Scientist: The target is the topology modulation protein from Glycomyces: MKRVVIVGSGGSGKSHLSRALGQRLEIPVTHLDAVYFDEHWNPLPKNEFARAQEQLVAAPEWIIDGNHNSTLPIRLREADTVVLMDVSTVAALWGAVSRQIRHGAGQHGNGIHNRLNWAVIRYIATYRKQMRPKVLDNIRRHAAEGAEVVRLRNRRQTRTWLRQLDASR

The starting minibinder is: QEFKFKFTREEFEEFLKKLRKAKGDEATALFLSFLQNFLQNIEQIDDEDDREQPVDLFERVLEEYAEAAAARRRRQ

Predicted starting complex, target first:
């Protein structure tokens, strides 16, 4: 395992996995958002971002964390491993969080803020639902022949996978 | 027009630290204030790849708030 694409959704778990894997393999980790956005969230031009990725994947060893679905083929065709983190943070946590808002905050959970809360949650759930099949389609269409595709659906699977890598290396 | 957060990357990380240390009503107030600003920023973004960043930031904030709520319940 020398050229790894890490994609999907998982909140902080995805970036944690990327760093843990880079440390274990002693392979450089690039988080695409740090390449694409400056400190004020201004993006690179898309052609410059694509060129930066072409240069990153030309190296013999790399770990690249990030979706950016429109440029994903650049990374996929050079990867020997594709790790799909398939975790819905909103689905896992929103029930408990919304109960906490209603019981703990009282006044804060009422009025105009309540409408904003539901609009945000609906937006995020819809975005993730729409983007997931597009990421999967990119993997199917553009992953290199013989590339390993690993799907991680929770923290336990992630930890188990990392332990198996430690034992087999 | 282009998406613009009203905070830098460093300011966001400091916000997460504040949220993680906050208790009870303070944590809820911080979380709700973030939600209030989130929709104002996200709806201005046309590019679906660019929309993912604010979604990722929200999910990080959700995780920190959920952790603060769980810590409070453990003390009771």

Colleague: All structures and binding outcomes here are predicted, not measured.

Scientist: Would the A70->E mutant bind less well than the starting design?

Colleague: No, it is predicted to bind about as well. Neither side chain at this helix 3 position keeps contact with the target, so the start remains our working design. Only improvements carry forward.

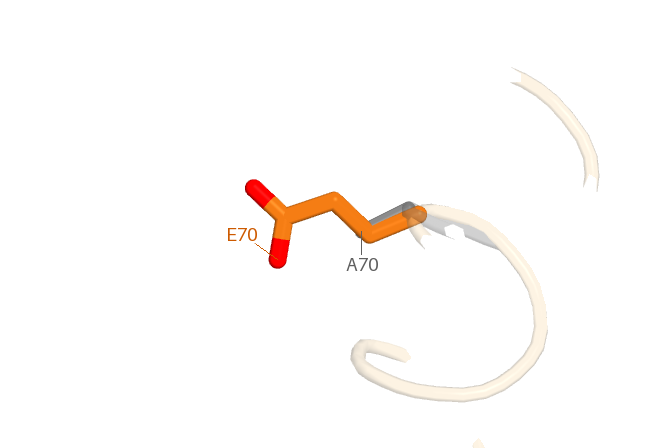
A70->E, with the old side chain gray and the new one orange; target residues, blue in other close-ups, are too distant to appear. Only one of the repeated predictions is pictured each time, with dashes for its possible hydrogen bonds; the discussion ignores those that don't recur across predictions.

Scientist: Which way does D25->L shift affinity?

Colleague: Predicted affinity drops sharply. Both residues only graze target G104 from helix 2. Contacts shift elsewhere, but they don't explain so large a loss.

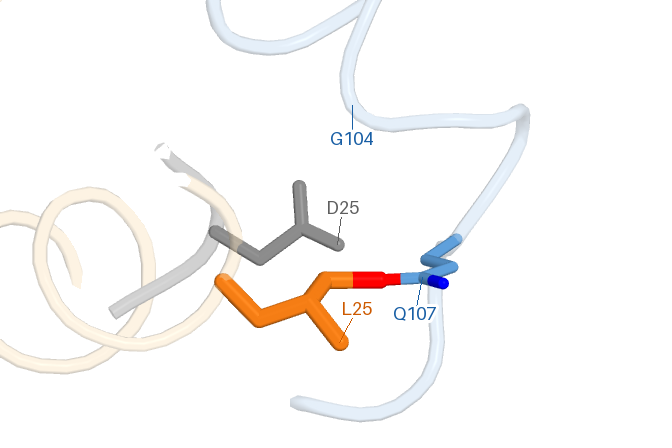
D25->L near target G104 and Q107, with the old binder laid onto the new pose.

Scientist: Is D49->L an improvement?

Colleague: No, it's a large predicted step backward. In helix 3, the aspartate lies against target H68 and N69 and hydrogen-bonds to S70 and the backbone of N69 and S70. Leucine's side chain cannot form those bonds, which may be why the mutant cannot be placed reliably.

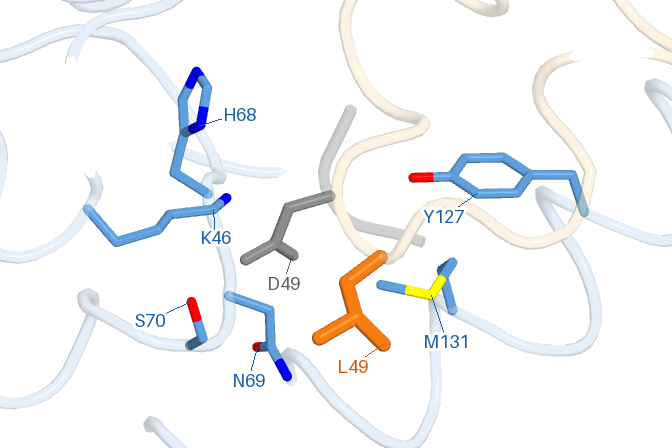
D49->L laid onto the earlier pose, near target H68, N69 and S70.

Scientist: Does E52->T reduce binding?

Colleague: Yes, modelled binding falls. This helix 3 glutamate hydrogen-bonds to target N67, forms a salt bridge with R128 and contacts Y127. The shorter, branched threonine bonds to target D33 and H68 instead, apparently a poor trade.

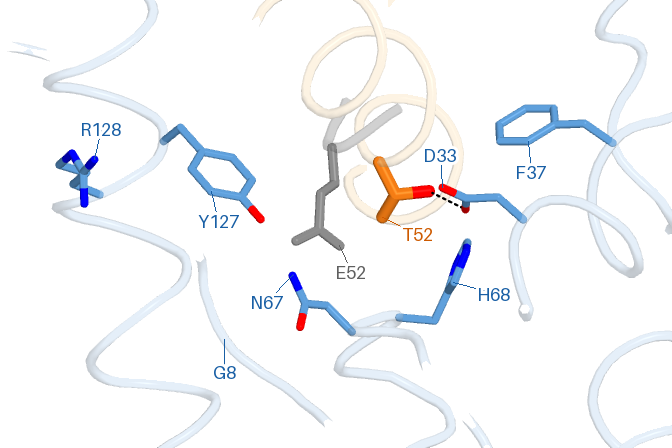
E52->T among target D33, N67, H68, Y127 and R128.

Scientist: Should F38->M be avoided?

Colleague: Yes, binding is expected to drop. The helix 2 ring rests on target V120 and I124, whereas methionine finds no lasting contact. That hydrophobic patch probably suits a broad, rigid ring better than a flexible chain.

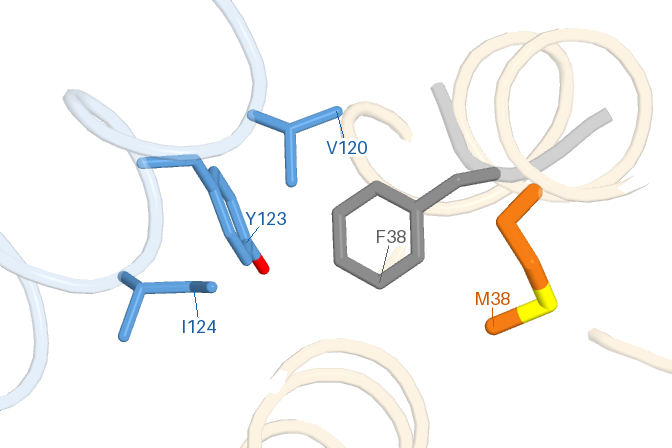
F38->M beside target V120, Y123 and I124.

Scientist: How does E52->G alter the interaction?

Colleague: The computed interaction weakens. Glycine keeps the backbone hydrogen bond to target Y127 but gives up the side-chain contacts with N67, Y127 and R128. It may also loosen helix 3.

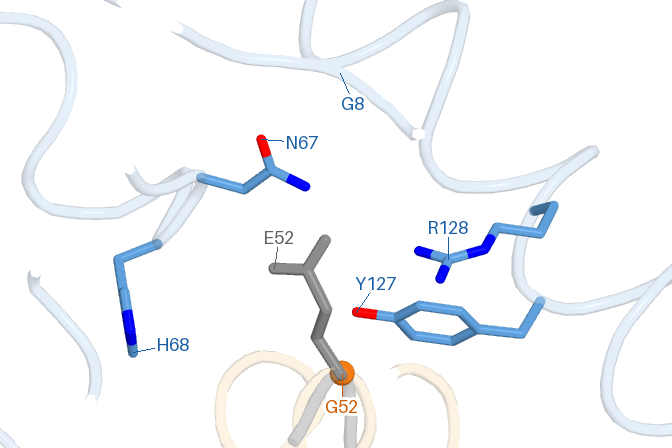
E52->G near target N67, Y127 and R128.

Scientist: Would D47->S bind less well than the working design?

Colleague: Yes, less well in the prediction. This loop aspartate forms a salt bridge with target K46, which neutral serine only brushes. Binder E52 also loses its bridge to target R128, so lost charge pairing is a plausible cause.

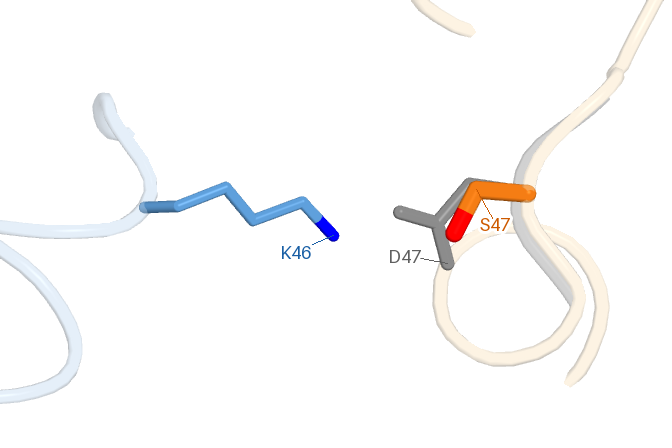
D47->S beside target K46.

Scientist: In which direction does T28->M move affinity?

Colleague: Downward, by prediction. Both residues touch target I101 from helix 2, but binder L32 loses I101 and binder R9 loses target D33 and W41. The longer side chain may disturb the wider fit, despite some new contacts.

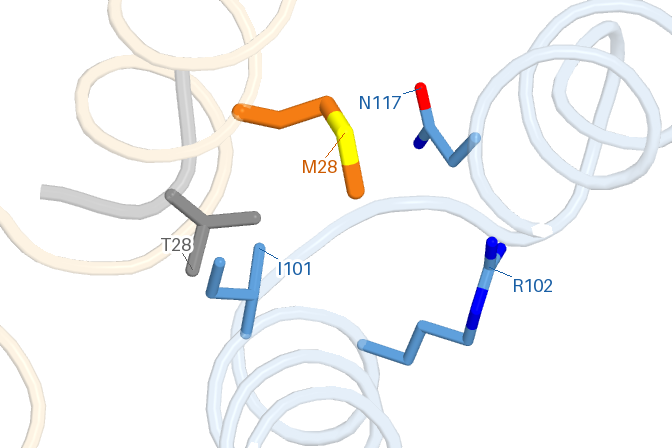
T28->M near target I101, R102 and N117, with the old binder laid onto the new pose.

Scientist: Does L35->S improve on the working design?

Colleague: Yes, it's a predicted improvement. In helix 2, leucine sits against target N117 and V120, while serine meets L116. A small polar residue may fit better beside N117, though the contacts don't clearly explain the gain. The replacement joins the working design.

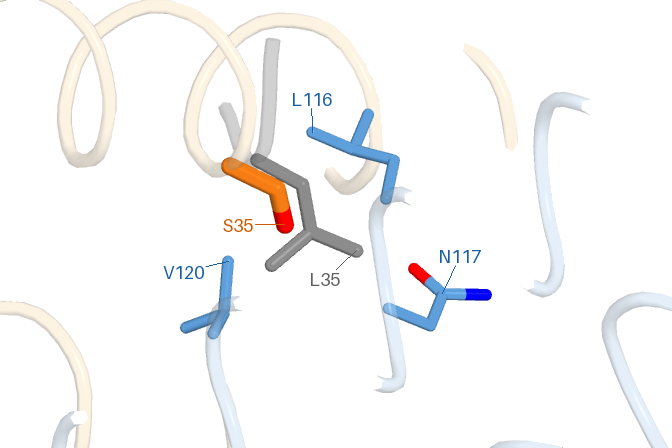
L35->S near target L116, N117 and V120.

Scientist: Does R9->S weaken binding?

Colleague: No, predicted binding holds. The helix 1 arginine hydrogen-bonds to the target backbone at D33, F37 and D38 and leans on F37, E39 and W41. Serine merely skims E39 and W41, so that network appears dispensable. We keep arginine.

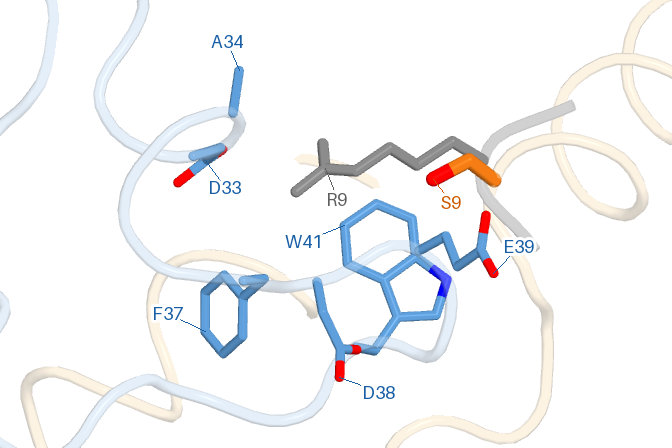
R9->S near target D33, F37, D38, E39 and W41.

Scientist: Is E59->F one to avoid?

Colleague: Yes, computed binding drops. This helix 3 glutamate touches target V90 and I124 and pairs with R128. Phenylalanine meets target G10, V90 and Y123, and the binder shifts position. The ring's contacts apparently cannot make up for the salt bridge.

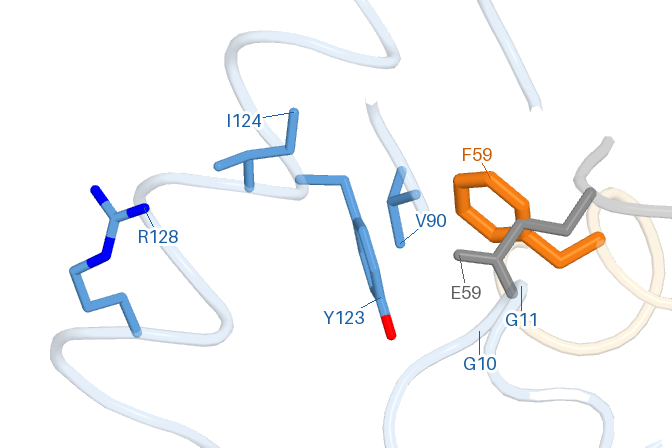
E59->F among target G10, V90, Y123, I124 and R128.

Scientist: What does L57->T do to the interaction?

Colleague: It diminishes the predicted interaction. Both residues contact target W41 from helix 3, but smaller, more polar threonine probably covers the ring less well. Binder R9 also loses contacts, though its serine mutant suggests those matter little.

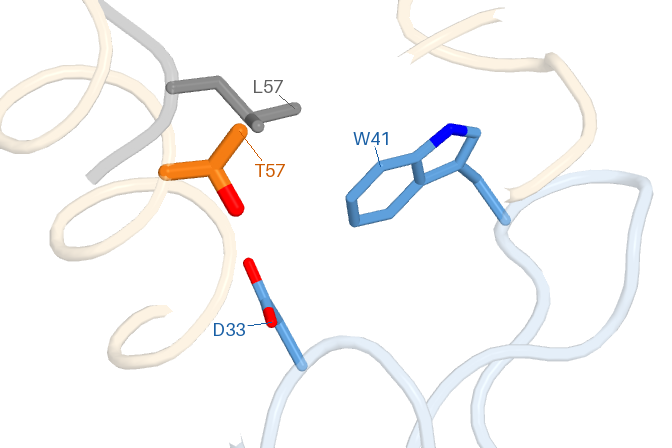
L57->T beside target D33 and W41.

Scientist: Would the E52->S mutant bind less well?

Colleague: No, it is predicted to bind better, and it becomes the working design. Serine gives up the bridge to target R128 and hydrogen bonds to N67 and H68, yet still nestles against N67 and Y127 and keeps the backbone bond to Y127. Binder S35 gains a hydrogen bond to target N117. Perhaps serine preserves a fit that glycine is too small and threonine too branched to hold. Those mutants still had binder L35, however, so the comparison is imperfect.

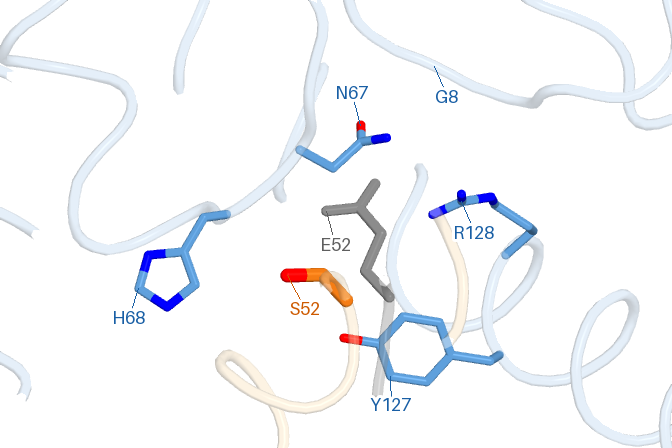
E52->S near target N67, H68, Y127 and R128.

Scientist: Which way does affinity go with D49->F?

Colleague: It is expected to fall. The ring reaches target N69, S70, M131 and K134, but the aspartate's hydrogen bonds vanish. As with leucine, hydrophobic bulk seems a poor substitute for them.

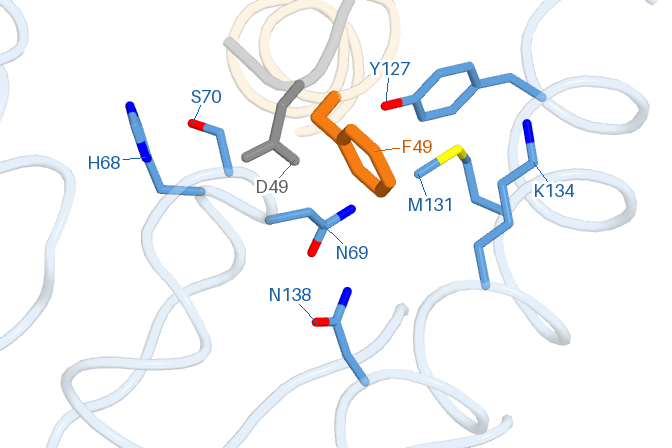
D49->F among target N69, S70, M131 and K134.

Scientist: Is R9->K an improvement?

Colleague: No, it's predicted to be on par, so arginine stays. Lysine keeps the positive charge and bonds to the target backbone at A34 and F37, where arginine uses F37 and D38. The position again looks tolerant.

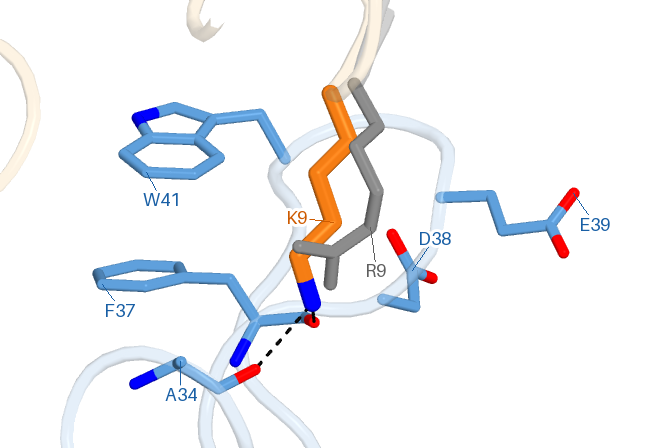
R9->K near target A34, F37, D38, E39 and W41.

Scientist: Does E48->H reduce binding?

Colleague: Yes, it lowers modelled binding. At the start of helix 3, glutamate hydrogen-bonds to target Q130 and touches M131. Histidine keeps the backbone bond to target Y127 and rests against that residue, but loses Q130 and M131. Glutamate's flexible reach may be what counts.

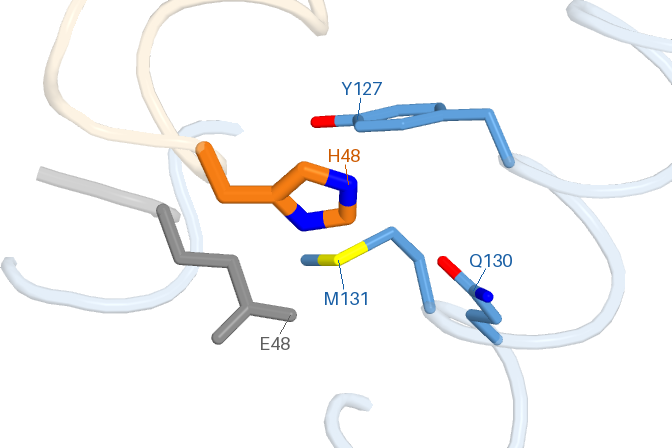
E48->H beside target Y127, Q130 and M131.

Scientist: Should F31->I be avoided?

Colleague: Not necessarily; it's predicted to be neutral. From helix 2, phenylalanine contacts target W94 and V97, while isoleucine contacts W94 and I101. Either hydrophobic shape seems to serve, and phenylalanine stays.

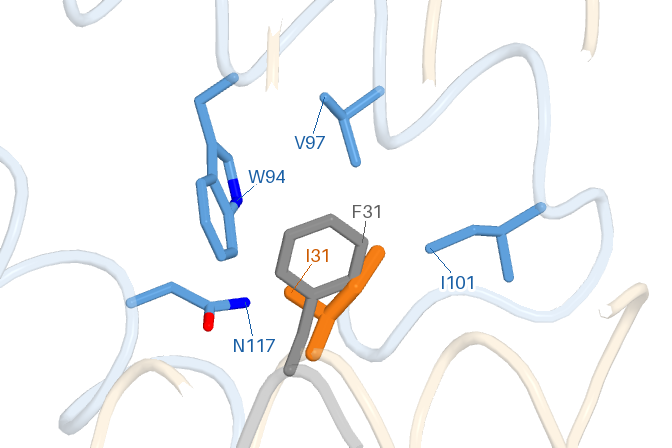
F31->I near target W94, V97 and I101.

Scientist: Which design is best overall?

Colleague: The one carrying L35->S and E52->S, which has a confidently modelled interface and is predicted to bind far better than the start: QEFKFKFTREEFEEFLKKLRKAKGDEATALFLSFSQNFLQNIEQIDDEDDRSQPVDLFERVLEEYAEAAAARRRRQ

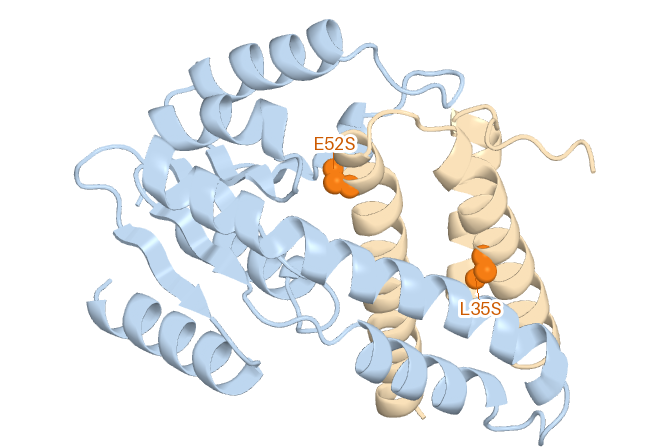
The final complex, with the target pale blue, the binder pale orange and the side chains from L35->S and E52->S as orange spheres.

Scientist: What does this target want from a binder?

Colleague: The predictions favor acidic residues in and just before helix 3. Binder D47 pairs with target K46, binder E48 reaches target Q130, binder D49 hydrogen-bonds to target N69 and S70, and binder E59 pairs with target R128.

They also favor hydrophobic cover, with binder F38 on target V120 and I124, binder L57 on target W41, and phenylalanine or isoleucine at binder position 31 against target W94. Small, polar serine is the best residue tried at binder positions 35 and 52, while positions 9 and 70 tolerate the replacements tried.

In the binder, the predictions argue most strongly against leucine at 25 or 49. They also disfavor removing the charge at 47, 48, 49 or 59, methionine at 28 or 38, threonine at 52 or 57, and glycine at 52.